Nanobody design against a DC-UbP/UBTD2 domain protein

The surface this nanobody covers is a mostly helical patch of alanine, valine and leucine side chains, bordered by glutamates. It belongs to a DC-UbP/UBTD2 N-terminal domain-containing protein from Selenastraceae, and the sequence shown may be a single domain. All structures and binding effects here are model predictions, not experimental findings.

Target: MGCFQSKEEAAPGARPRGGKQEQEVAQIRKAVWKADQPLTAAELKRRRDEFWDTQPYYGGSKEIWDVLKAAVASEPALAKVLLEAAEVKVVRHDMSVSYDSRGFRYELPQFVLADPTNLLP

Starting nanobody: EVQLVESGGGLVQPGGSLRLSCAASGFTVGSYLMSWVRQAPGKGLEWVSYIRKGTNKTNYADSVKGRFTISRDNSKNTLYLQMNSLRAEDTASYYCARLSLRGGIRFVWGQGTLVTVSS

A model of the two together, with the target as the first chain:
């Protein structure tokens, strides 16, 4: 297995792209949300696993669902590479809505996009 | 067998230029998204650039935009990274990577080539 599994923050994944296309290029950003009740990391993981395991049965392509799962877990620069390779168009800056090349719409709920602000340790 | 072999690294002074090559075998570089990734000593991976199949659409990290150019030569099955106006912070091992979505998300990596920018 290669060196691709690094968790270190290297940069530059969060920086704005070049300035020439500010209106045309969205920076991928994490959602900000608060859970109605504080969640443990284990409960959040269980809810995320259930989401990712079940969505392909309701529509879309498993390949695209796998790409979206990897992209939300990745640094922004890698996420863009994955989305580009799969020809996925992200129409919201937080990745909550995207389309594949066939036009199928993928919606991601807040709890898979980011940790809540009130996550329990 | 799918293989990627990087070459062209070396010691260069600030402001200098280098051209990295990535020779591919077992697949056609034009059929995949190909990228360059670098790792500075003691640091994590930093994505540098990619080139998309079919359209030659490219993208660059802000830290290298305007200085680096990714390209490919399909007749030689080779990916390139032209690096100009090199700086000390460009010192890193540079890796060529192929991304495939077939049967899951898979990366194939080369062994890397070391670029050292130092006076």
């Amino acid at each position: 297995m290669g060196c691709f599994q690094s968790k270190e923050e290297a940069a530059p994944g969060a920086r704005p792209r070049g300035g020439k296309q500010e209106q045309e290029v969205a920076q991928i950003r994490k959602a900000v949300w608060k859970a109605d009740q504080p969640l443990t990391a284990a409960e959040l993981k269980r809810r995320r696993d259930e989401f990712w395991d079940t969505q392909p049965y309701y529509g879309g392509s498993k390949e695209i669902w796998d790409v979206l799962k990897a992209a939300v877990a990745s640094e922004p620069a890698l996420a863009k590479v994955l989305l580009e390779a799969a020809e996925v168009k992200v129409v919201r800056h937080d990745m909550s809505v995207s389309y594949d090349s066939r036009g199928f719409r993928y919606e991601l709920p807040q709890f898979v996009l980011a940790d809540p602000t009130n996550l329990l340790p | 067998e799918v293989q990627l072999v990087e070459s062209g690294g070396g010691l260069v002074q600030p402001g200098g230029s280098l051209r990295l090559s990535c020779a591919a075998s077992g697949f056609t570089v034009g059929s995949y998204l190909m990228s360059w990734v670098r790792q500075a000593p003691g640091k994590g991976l930093e994505w540098v650039s990619y080139i998309r199949k079919g359209t030659n659409k490219t993208n660059y990290a802000d830290s290298v935009k305007g200085r680096f150019t990714i390209s490919r030569d399909n007749s030689k099955n080779t990916l390139y990274l032209q690096m100009n106006s090199l700086r000390a912070e460009d010192t890193a091992s540079y890796y060529c990577a192929r991304l495939s979505l077939r049967g899951g998300i898979r990366f194939v990596w080369g062994q890397g080539t070391l670029v050292t920018v130092s006076s």

Numbering is sequential along each chain, without an antibody scheme. Each design makes one swap in the running best, initially the starting nanobody.

What does L101K do in the binder's CDR3? Predicted affinity is much lower. Leucine lies against target E63, V67, A85 and A86, whereas the lysine design cannot be placed reliably. Despite the nearby glutamate, a long, charged chain probably suits this largely nonpolar spot poorly.

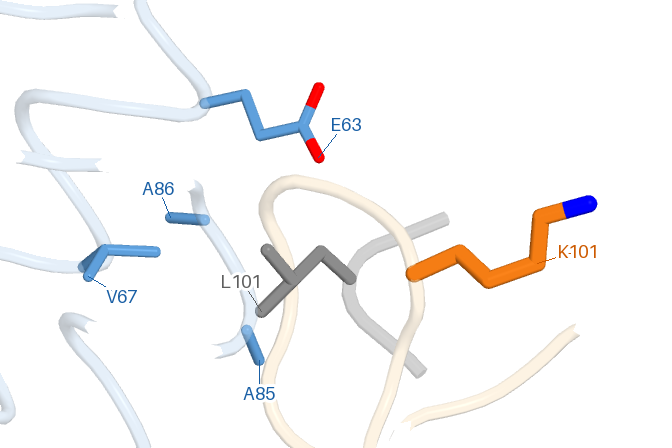
L101K laid onto the earlier pose near target E63, V67, A85 and A86, with the old side chain gray, the new one orange and target residues blue. Here and below, any dashes link polar atoms that lie close in one sampled model; the discussion ignores those that don't recur across predictions.

How does L101Y fare at the same position? It is computed to be unfavorable, and its binding geometry is uncertain. Tyrosine may be too large for the space leucine fills beside target V67, A85 and A86.

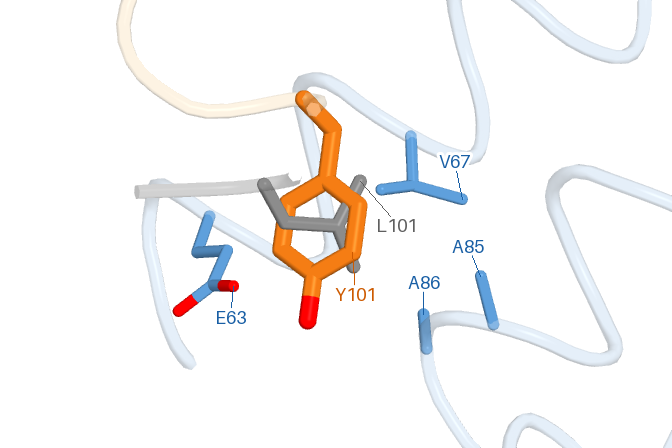
L101Y overlaid on the earlier pose, with target E63, V67, A85 and A86.

What follows from I105W, farther along CDR3? This swap is predicted to weaken binding greatly. Isoleucine rests against target V67 and L82, and no dependable arrangement emerges with tryptophan, whose double ring may not fit there.

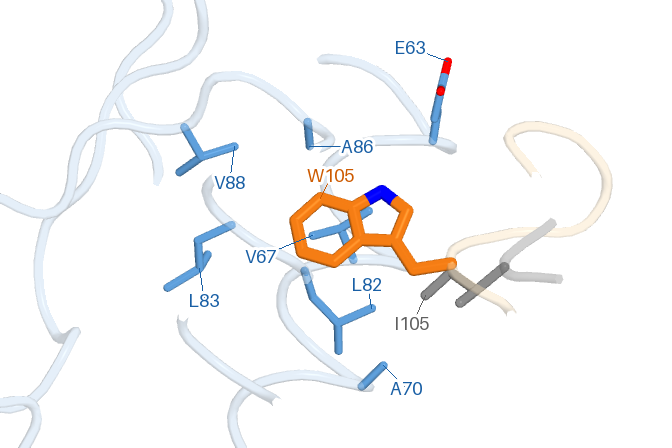
I105W overlaid on the earlier pose, near target V67, A70 and L82.

What is the effect of F107Y, also in CDR3? It is expected to reduce affinity. Phenylalanine touches target L78, while the tyrosine design has no trustworthy placement. The added hydroxyl may lack a polar partner in these greasy surroundings.

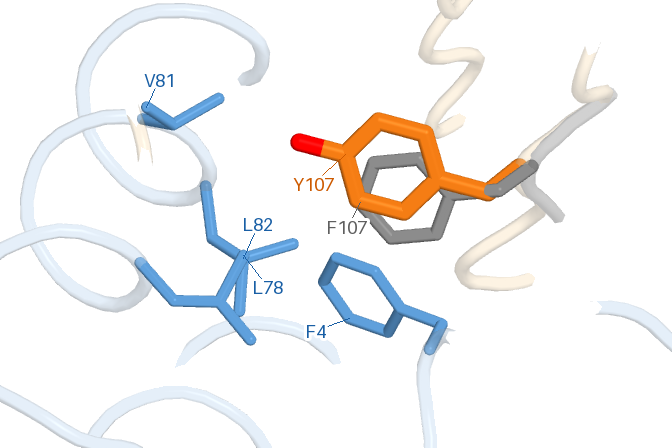
F107Y overlaid on the earlier pose, with target F4, L78, V81 and L82.

And F107W? Predicted affinity is higher, making this design the running best. Tryptophan keeps the contact with target L78 and adds V81, and as the nanobody repositions, its L33 also reaches V81. A broader, mostly nonpolar ring seems to cover this hydrophobic surface more fully.

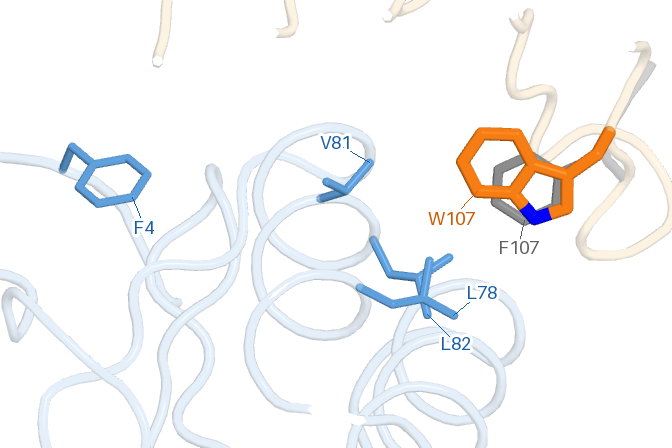
F107W beside target F4, L78, V81 and L82.

With W107 in place, what does I105N do? It is predicted to be highly damaging, and the complex cannot be modelled with assurance. A polar amide is probably a poor substitute for isoleucine's hydrocarbon against target V67 and L82.

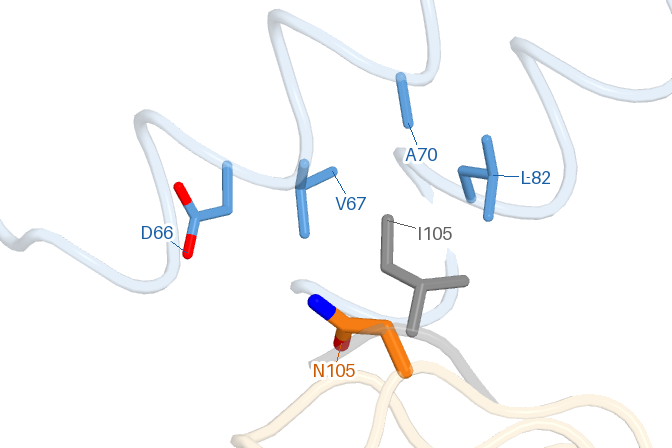
I105N overlaid on the earlier pose, with target D66, V67, A70 and L82.

How does L33F in CDR1 compare? The swap is expected to enhance affinity and joins the running best. Phenylalanine meets the same target residues as leucine, V81, E84 and A85, perhaps more snugly with its flat ring. Elsewhere, binder R52 shifts its packing from target E84 to E87, and binder L101 gains contact with target E63.

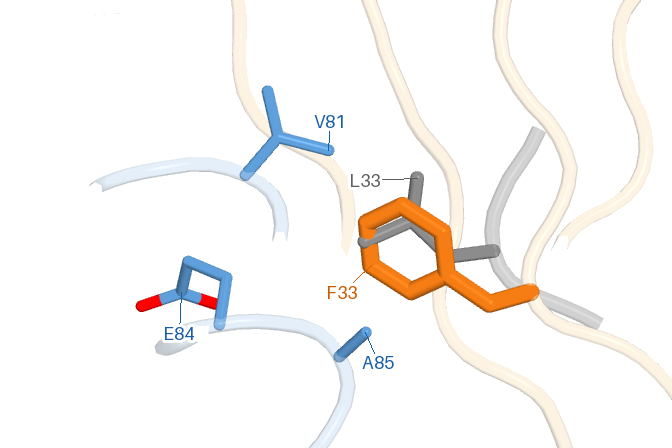
L33F beside target V81, E84 and A85.

What happens with L99R in CDR3? It is computed to be strongly unfavorable. Leucine sits against target L82 and A85, but the arginine design finds no reliable position. Burying a large, charged group against those nonpolar residues is likely to be costly.

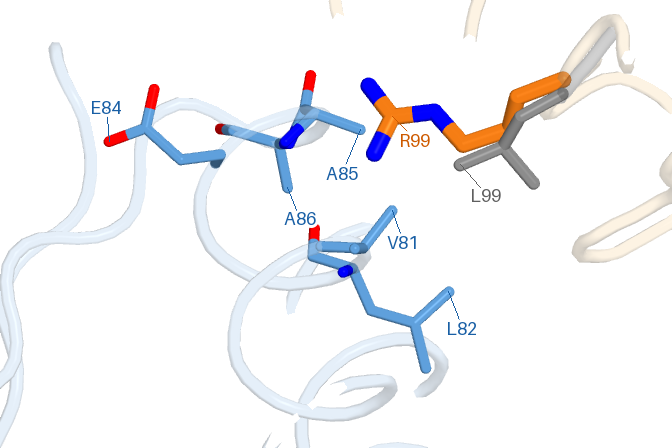
L99R overlaid on the earlier pose, near target V81, L82 and A85.

What about L99V? Predicted affinity is much higher, and the swap is carried forward. Where leucine pressed against target L82 and A85, valine only grazes them and V81. Binder S35 now reaches target V81, and framework L45 meets target E75 and L78, although binder W47 loses L78 and binder R52 loses its contact and salt bridge with E87. The smaller side chain may let the surrounding surfaces settle together.

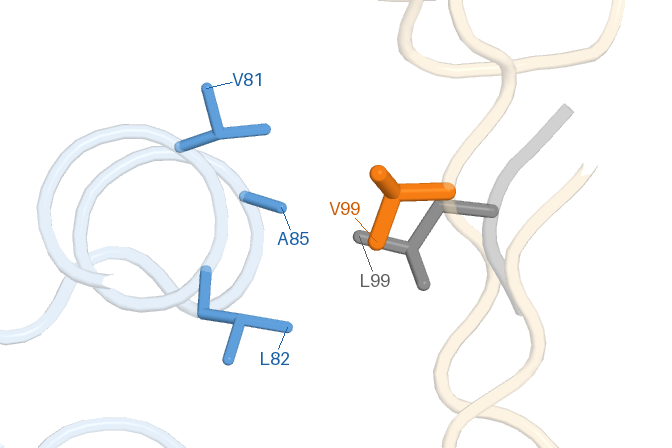
L99V beside target V81, L82 and A85.

How does I105L affect a binder now carrying F33, V99 and W107? It is predicted to weaken binding sharply. Leucine keeps target L82 but loses V67, and binder L101 loses target A85. Since the two side chains are isomers, isoleucine's branching close to the backbone appears to matter. Together with the tryptophan and asparagine results, this suggests a site that needs both nonpolar character and a particular shape.

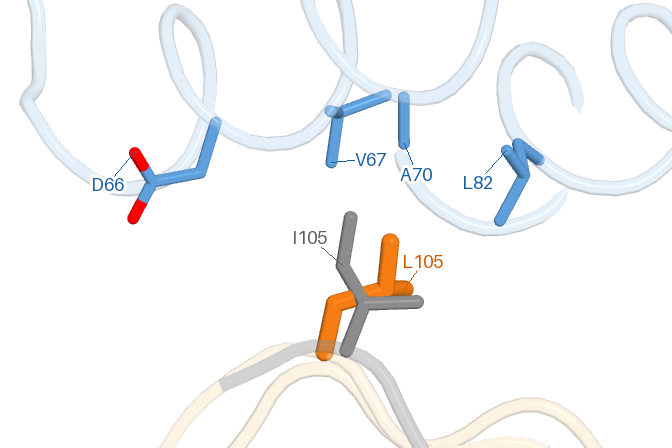
I105L beside target D66, V67, A70 and L82.

What does L101H bring? It is predicted to be tolerated, with no clear gain, so the running best keeps leucine. Histidine retains target E63, V67 and A86 and adds a hydrogen bond to E63, but gives up A85. The nanobody moves, bringing its R102 against target E63 and its W107 away from target L82. These changes may cancel out, and the compact ring perhaps fits where lysine and tyrosine do not.

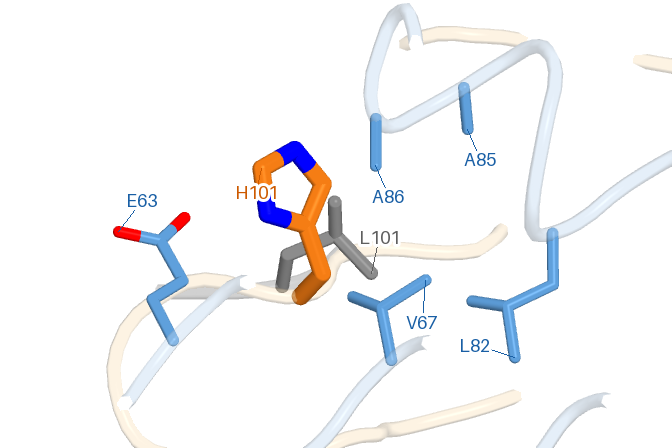
L101H with the old binder laid onto the new pose, near target E63, V67, A85 and A86.

What comes of W107F, which restores the original residue? Predicted affinity is lower. Tryptophan by now spans target L78, V81 and L82, while phenylalanine reaches only the last two. The binder shifts and its Q39 touches target R15, apparently without making up the loss. This again points to the value of the broader ring.

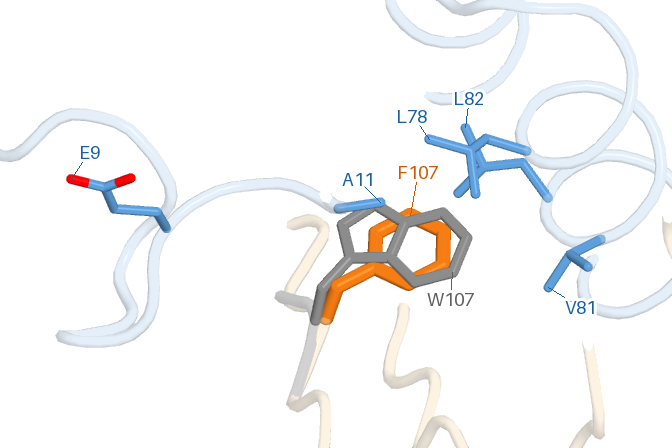
W107F with the old binder laid onto the new pose, near target L78, V81 and L82.

How does S35T in CDR1 turn out? Predicted affinity is essentially unchanged, and serine stays. Both side chains touch target V81, and the binder adjusts so that its R52 meets target E87. The extra methyl group seems to be accommodated without clear benefit.

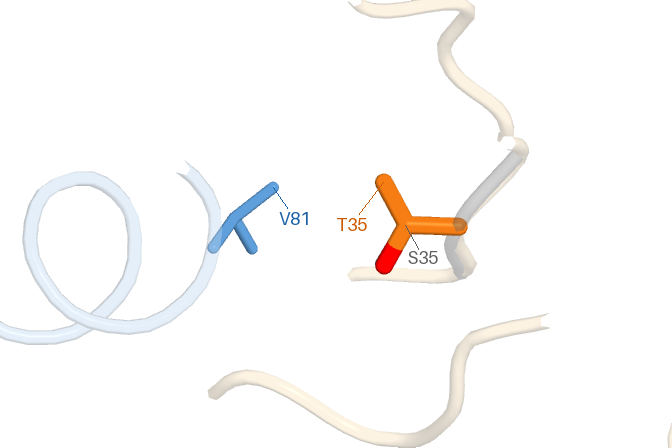
S35T with the old binder laid onto the new pose, beside target V81.

What is the result of F33W? It is expected to reduce affinity substantially. Phenylalanine in the running best lies against target E84 and A85, and the tryptophan design yields no credible arrangement. The site seems to have room for leucine or a single ring, but not a fused pair.

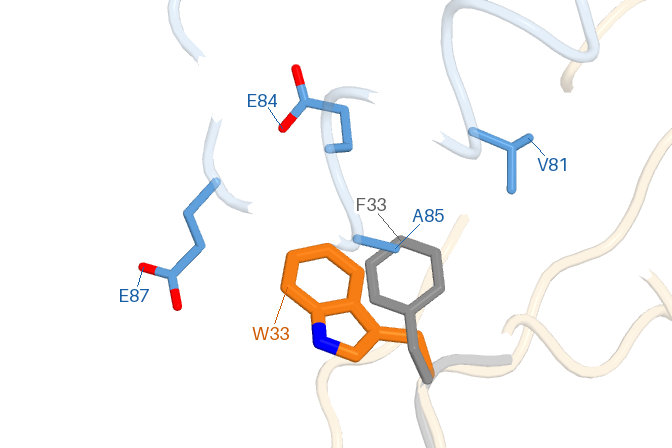
F33W overlaid on the earlier pose, with target V81, E84, A85 and E87.

How does R52Y in CDR2 perform? This swap is predicted to be very damaging. Arginine forms a salt bridge with target E84 and a hydrogen bond to its backbone. Tyrosine still hydrogen-bonds to E84 and touches E87, but cannot pair charges, and binder W47 loses target A77. Positive charge probably matters at this acidic edge.

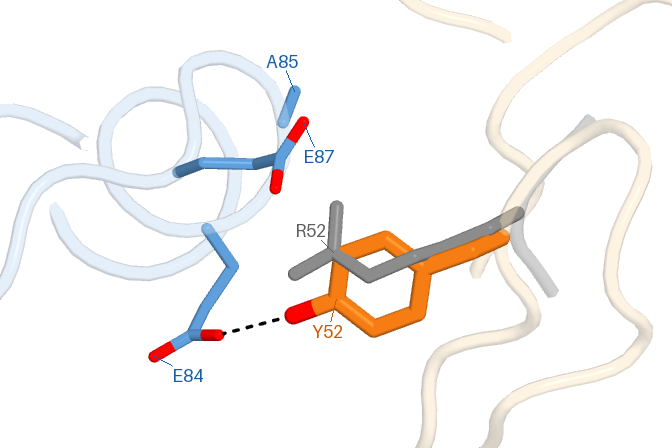
R52Y beside target E84, A85 and E87.

And Y50I, in the same loop? Predicted affinity is far lower, and the model cannot settle on a placement. Tyrosine both rests against target E84 and hydrogen-bonds to it. Isoleucine has neither the ring nor the hydroxyl, and either loss could be responsible.

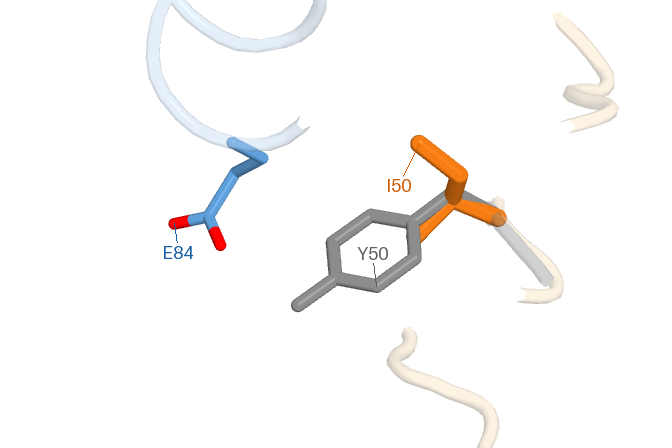
Y50I overlaid on the earlier pose, beside target E84.

The best design overall is L33F/L99V/F107W. Its interface is modelled with confidence, and its predicted affinity is much higher than that of the starting nanobody.

Final nanobody: EVQLVESGGGLVQPGGSLRLSCAASGFTVGSYFMSWVRQAPGKGLEWVSYIRKGTNKTNYADSVKGRFTISRDNSKNTLYLQMNSLRAEDTASYYCARVSLRGGIRWVWGQGTLVTVSS

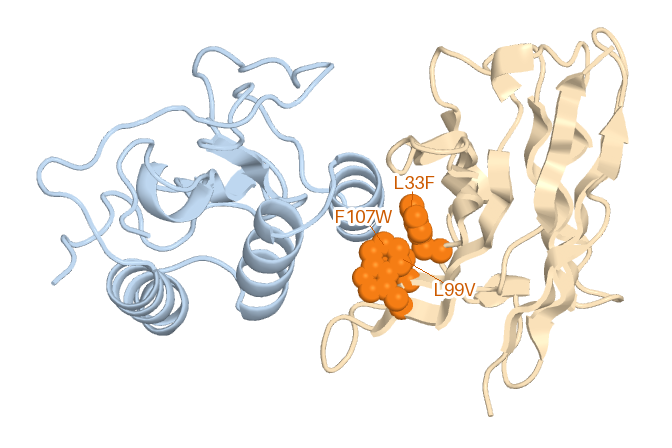
The final complex, with the target pale blue, the binder pale orange and the side chains changed by L33F/L99V/F107W as orange spheres.

For this target, the predictions favor closely fitted nonpolar side chains over V67, L78, V81, L82 and A85. On the binder, that means tryptophan at 107, isoleucine at 105, phenylalanine at 33 and a small valine at 99. Position 101 takes leucine or histidine, and 35 takes serine or threonine. Binder framework residues L45, W47 and W109 extend the modelled contact around target A77, L78 and V81, though their contribution is untested. At the acidic edge, the predictions favor binder Y50 and R52, which supply hydrogen bonds and a positive charge to target E84.

The predictions argue against giving up those E84 partners, placing long charged chains at binder 99 or 101, using tyrosine at 101 or 107, putting tryptophan at 33, or changing the size, shape or polarity of I105.